The target is a carrier domain-containing protein from Nitrospira sp., possibly a single domain of it.

Target sequence: MVNNAIEERVREIILERVPKSRKEGLGSTDQLLSGGLLDSLGILDVVTILEQTFDLTVDDEELVPENFESIESISAFIHKKRGAAESGPSKDV

The starting design is a 76-residue minibinder: SNMTNSEIAGELVKIGLKILSPYPLKEQEAILEANSKDFEKLVEDFSSDYVTDPDDVFNIYVVFFRSMRDAIRAMN

Predicted structure:
């Protein structure tokens, strides 16, 4: 299954928050944090919008660079969070 | 046991809210945002006693700013 819907939505959110000169050609693996595209407040804005857009909660412990370093990282994080929520209260083992 | 990043951020929020307390509540969020570099330095300076990993510092930054914004909004 292609993860395009989540990634496209994430891309839209990120493009609204990076410098205009950096929007063209922004790739899914481009480094948002180490590349200087977003600072701490920019990431907080992104997190807030992601929570609203995808109806999810980002826990304090999840606010790590690995989850927010790129469009791909954010998309994978959201996919994982939504997969867990959509599984419902299912608890095996 | 050692302080977690969230506990470190919690102590920083106490300090940050004290810094903002002389200002009207409705202005505090704007002051936080307008002075974000000063608050980032506070986070760096305070956190250096507890963590050295840049990933931990990043976490503490974002948790701090989110917690500050949430606390200010709850008081308004």
């Amino acid at each position: 299954m292609v993860n395009n819907a989540i990634e496209e939505r994430v891309r839209e959110i990120i493009l609204e928050r990076v410098p205009k000169s950096r929007k063209e050609g922004l790739g899914s693996t481009d480094q948002l944090l180490s590349g200087g595209l977003l600072d701490s407040l920019g990431i907080l804005d992104v997190v807030t919008i992601l929570e609203q857009t995808f109806d999810l909660t980002v826990d304090d412990e999840e606010l790590v660079p690995e989850n927010f370093e790129s469009i791909e990282s954010i998309s994978a994080f959201i996919h994982k969070k939504r997969g867990a929520a959509e599984s419902g209260p299912s608890k095996d083992v | 046991s050692n302080m977690t990043n969230s506990e470190i951020a919690g102590e920083l929020v106490k300090i940050g809210l004290k810094i903002l307390s002389p200002y009207p509540l409705k202005e505090q969020e704007a002051i936080l945002e307008a002075n974000s570099k000063d608050f980032e330095k506070l986070v760096e300076d305070f956190s250096s006693d507890y963590v050295t990993d840049p990933d931990d510092v990043f976490n503490i930054y974002v948790v701090f700013f989110r917690s500050m914004r949430d606390a200010i909004r709850a008081m308004n």

The site on the target is largely helical, with hydrophobic L33, L41, I43, L44, L63, V64 and P65 alongside S40 and the acidic D45, E51 and D60. The binder meets it mainly through helix 3. Every structure and binding effect described here comes from computation, not from experiment. From here on, residues belong to the binder unless identified as the target's.

## Variant 1

What do S6R and R66M do? Their predicted effect is strongly negative. In helix 3, R66 forms salt bridges with target E51 and D60 and hydrogen-bonds to the target's V58 backbone; methionine keeps only its contact with target L44. R6, in helix 1, gains a bridge to target D60, apparently too little compensation, while R69 loses its bridge to target D45.

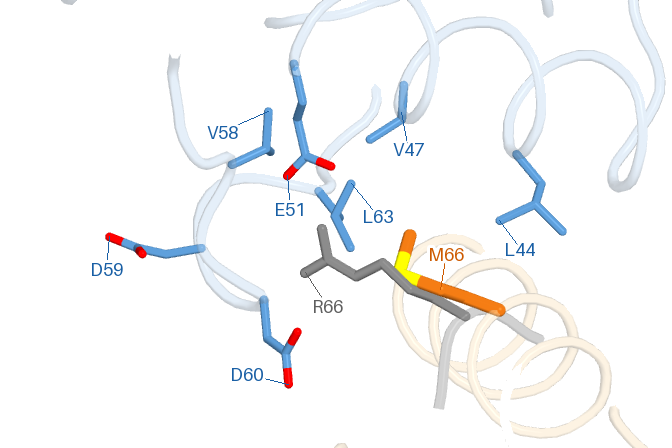
R66M near target E51, V58 and D60, with the old side chain gray, the new one orange and target residues blue. In every panel, a dashed line is a polar contact in that particular model; the text goes by what most predictions agree on, which may be fewer bonds.

## Variant 2

How do F65E and R66K fare? They are predicted to be very damaging. No reliable bound arrangement emerges, so the new contacts are unknown. Glutamate probably suits target L41 less than phenylalanine does, and lysine may not reproduce arginine's several polar bonds.

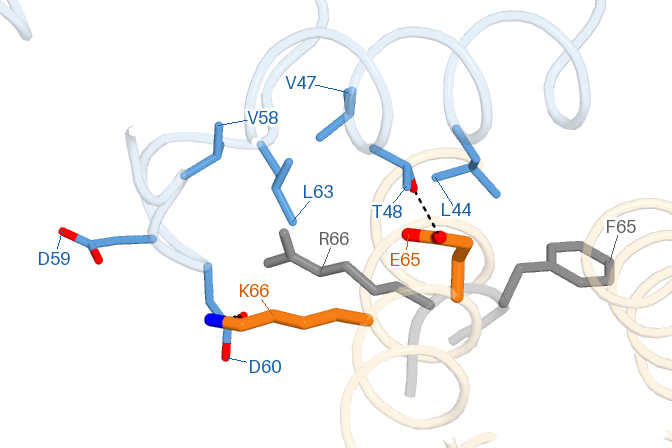
R66K and F65E with target L44, V58 and D60.

## Variant 3

What about V62T with R69F, both in helix 3? The pair is predicted to be very harmful, and the binder cannot be placed with confidence. Threonine adds a hydroxyl where valine meets the hydrophobic target residues I43 and L63, and phenylalanine cannot form a salt bridge with target D45. Either could be responsible.

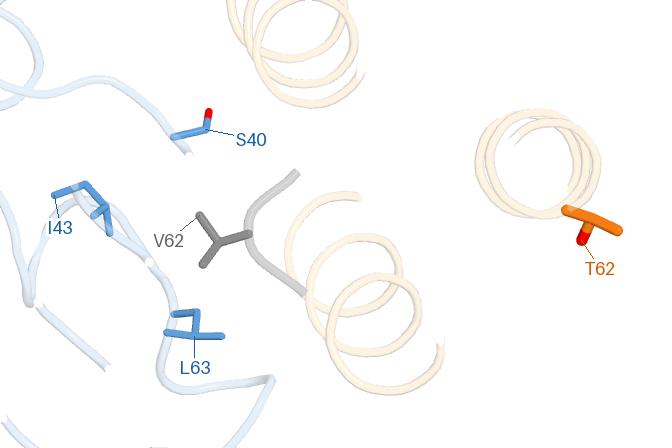
V62T, overlaid on the earlier design's pose, beside target S40, I43 and L63.

## Variant 4

What follows from K14E and K26E? The predicted effect is positive, and this becomes the working design. The positions, in helices 1 and 2, make no lasting target contact before or after, and R69 even loses its bridge to target D45. The contacts do not explain the gain.

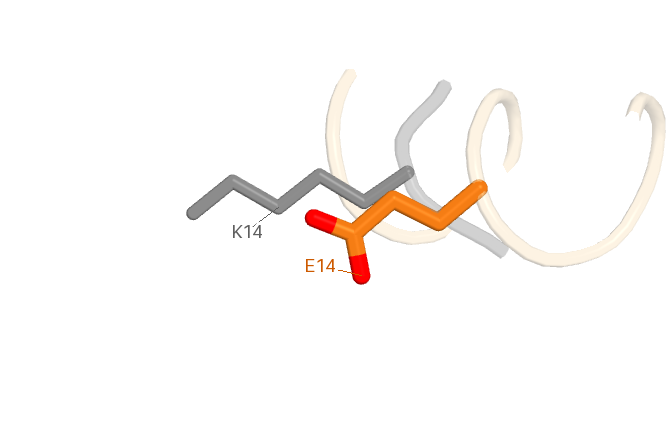
K14E, with no target residue near enough to show.

## Variant 5

How does the design take F58L and F65G? They are predicted to be severely damaging. In helix 3, F58 nestles against target L33, I43, L63, V64 and P65, whereas leucine only grazes target L33 and S40. Glycine gives up F65's packing against target S40 and L41, and R69 loses a hydrogen bond to target T48. Lost hydrophobic burial is the likely cost.

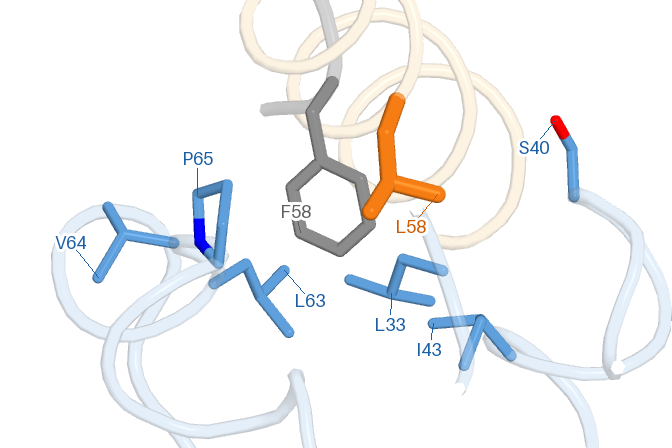
F58L among target L33, I43, L63, V64 and P65.

## Variant 6

What happens with D38G and Y61K? They are predicted to be advantageous, and both join the working design. Position 38, in helix 2, has no stable target contact either way. In helix 3, K61 rests against target S40, which tyrosine only brushes. V62 adds contacts with target S40 and L44, and R69 trades its bond to target T48 for the bridge to target D45, suggesting a better-seated helix.

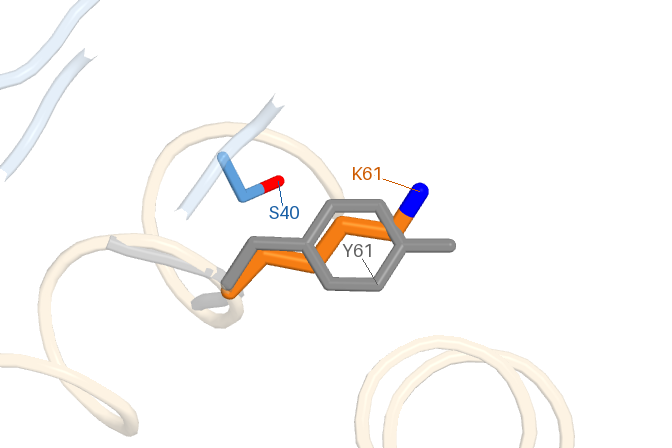
Y61K next to target S40.

## Variant 7

What comes of D55M plus R69H? The predicted effect is sharply negative. M55, in helix 3, reaches target V64 as well as target P65. Histidine, shorter than arginine and mostly neutral, loses the bridge to target D45 and only skims target L41 and L44, which may outweigh the added packing.

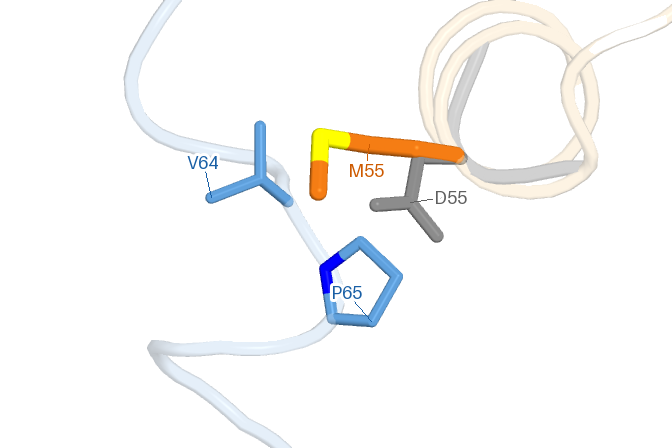
D55M beside target V64 and P65.

## Variant 8

Where do E26K and F65L lead? They are predicted to be tolerated, with about no change, and are not adopted. Position 26 still has no regular target contact. Leucine preserves F65's packing against target S40 and L41, so an aromatic ring seems dispensable here. Elsewhere, R69 exchanges contact with target L44 for a bond to target T48, and two interactions with target S40 disappear.

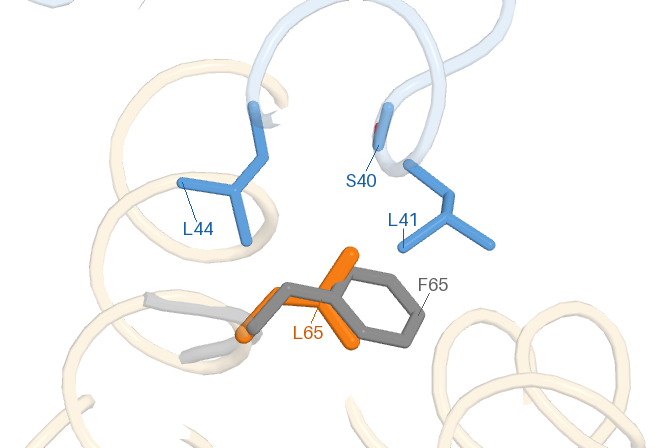
F65L with target S40, L41 and L44.

## Variant 9

What if R66V accompanies R69K? The combination is predicted to be highly harmful. Both new side chains still lean on target L44, but the bridges to target D45, E51 and D60 vanish, as does the bond to the target's V58 backbone. Packing alone appears insufficient beside these acidic residues.

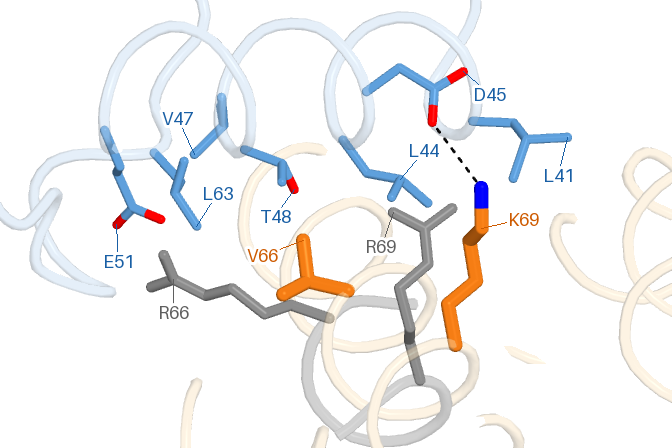
R66V and R69K near target L44, D45 and E51.

## Variant 10

How do D55E and N59G perform? Their predicted effect is negative. N59, in helix 3, hydrogen-bonds to the target backbone at D60 and L63, and glycine has no side chain to do so. E55 also makes only glancing contact with target P65. Both losses plausibly contribute.

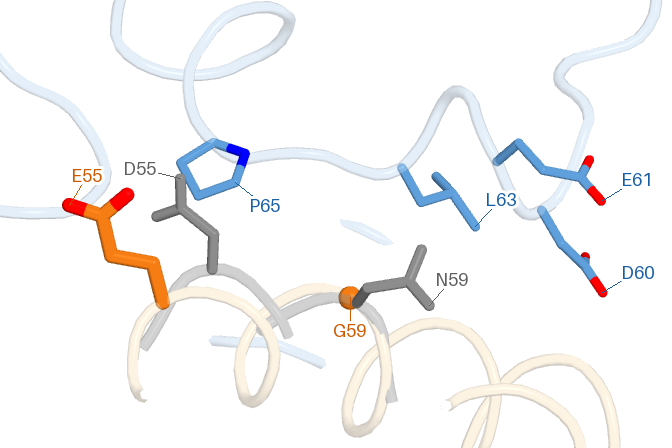
N59G and D55E with target D60, L63 and P65.

## Variant 11

What results from V63E and F65I? They are predicted to be very damaging. V63, in helix 3, lies against target D60, so glutamate brings like charges together, probably causing repulsion. I65 contacts target L44 instead of target S40 and L41, and K61 and V62 each lose some packing.

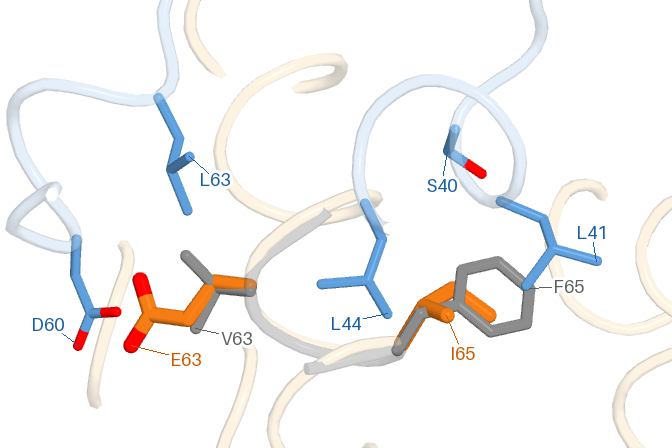
F65I and V63E near target S40, L41, L44 and D60.

## Variant 12

And D55Q with K61A? The predicted effect is strongly negative. Glutamine still touches target P65, but alanine lacks lysine's contact with target S40. The binder shifts, and E40 in helix 2 loses a hydrogen bond and packing with that serine. K61 may help seat this region, though its role is not isolated.

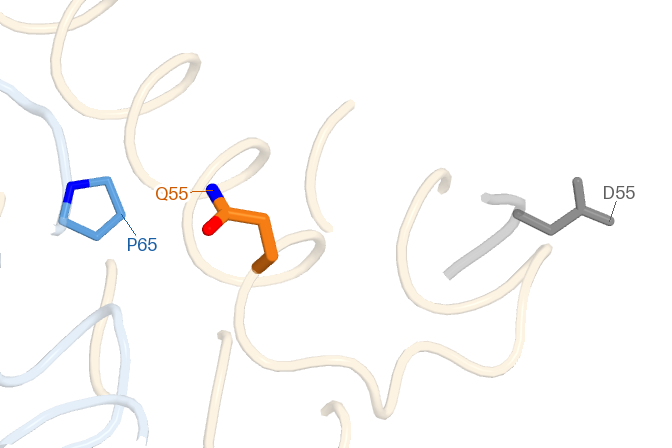
D55Q by target P65, with the old binder overlaid on the new pose.

## Variant 13

What do D55M and V62W bring? They are predicted to be very harmful. M55 retains contact with target P65. Tryptophan keeps valine's contacts with target I43 and L63, reaches target V64, P65 and F68, and hydrogen-bonds to target S40. However, it leaves target L44, and E40 loses interactions with target S40. Its bulk may disturb the fit despite the wider reach.

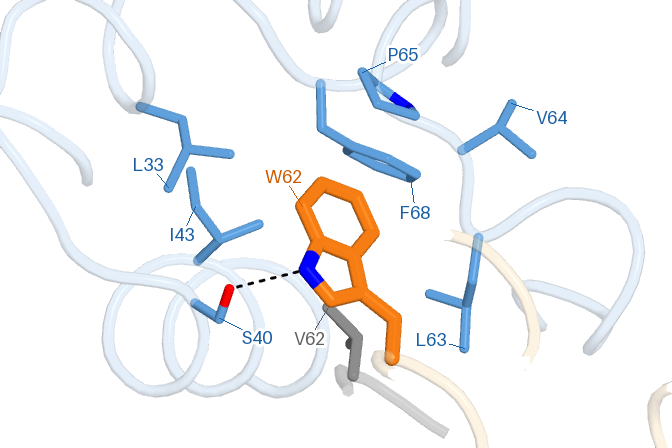
V62W among target S40, I43, L63, V64, P65 and F68.

## Variant 14

How does F58L combine with R69L? The pair is predicted to be damaging. Of phenylalanine's hydrophobic partners, L58 keeps only target P65. L69 cannot bridge to target D45 and scarcely reaches target L44. Leucine seems too small for one role and lacks the charge for the other.

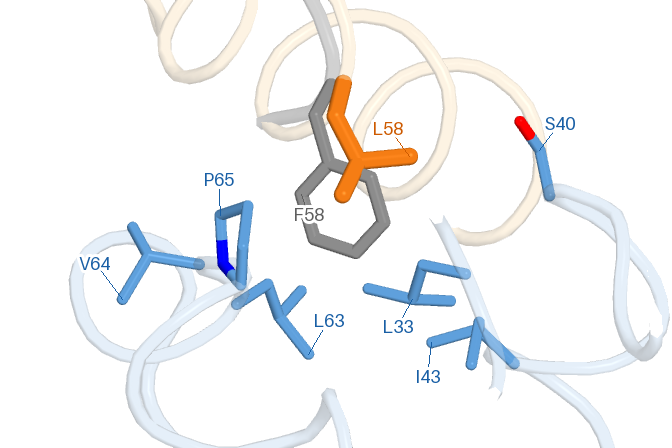
F58L near target L33, I43, L63 and P65.

## Variant 15

What changes with E33Y and R66S? The predicted effect is negative. Position 33, in helix 2, meets target L41 with either side chain. Serine still touches target L44 but forfeits R66's polar bonds, the likelier cause. R69 also swaps its bridge to target D45 for a bond to target T48.

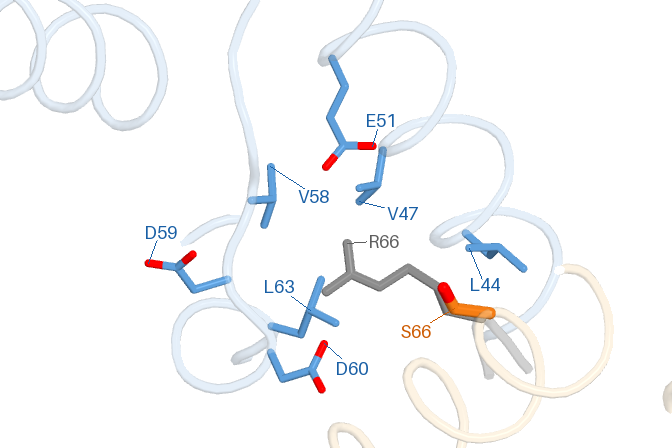
R66S with target L44, E51, V58 and D60.

## Variant 16

What is the effect of D55L and F58I? They are predicted to be harmful. L55 maintains contact with target P65, while I58 touches only that proline out of F58's broad patch. N59 gains contact with target V64, which apparently does not make up for the missing ring.

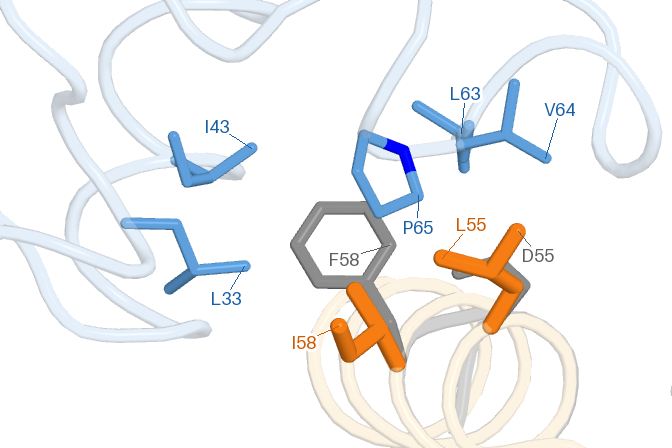
F58I and D55L beside target L33, I43, L63, V64 and P65.

## The resulting design

Variant 6 is the best overall. It carries K14E, K26E, D38G and Y61K, and their combined predicted effect relative to the start is strongly positive.

Final sequence: SNMTNSEIAGELVEIGLKILSPYPLEEQEAILEANSKGFEKLVEDFSSDYVTDPDDVFNIKVVFFRSMRDAIRAMN

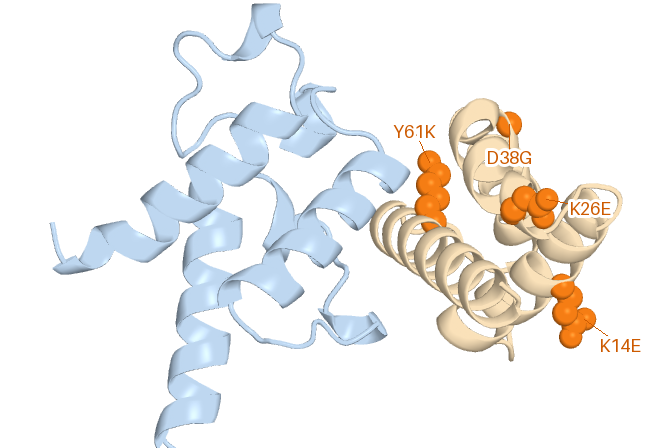
The whole final complex, with the target pale blue, the binder pale orange and side chains that differ from the start as orange spheres.

## What the target wants

The predictions favor a helix 3 that combines fitted hydrophobic packing with specific polar bonds, although paired mutations leave each residue's share uncertain. Phenylalanine at 58 spans target L33, I43, L63, V64 and P65. A compact valine at 62 fits against target I43 and L63, and phenylalanine or leucine at 65 covers target S40 and L41.

Around these, the predictions favor arginine at 66 for target E51, D60 and the V58 backbone, arginine at 69 near target L44 and D45, asparagine at 59 for the target backbone, and lysine at 61 beside target S40. Aspartate remains the best-supported choice at 55, next to target P65.

The changes to avoid are smaller side chains at 58, polar or bulky ones at 62, acids at 63 or 65, glycine at 59 or 65, and replacement of either arginine, even by lysine.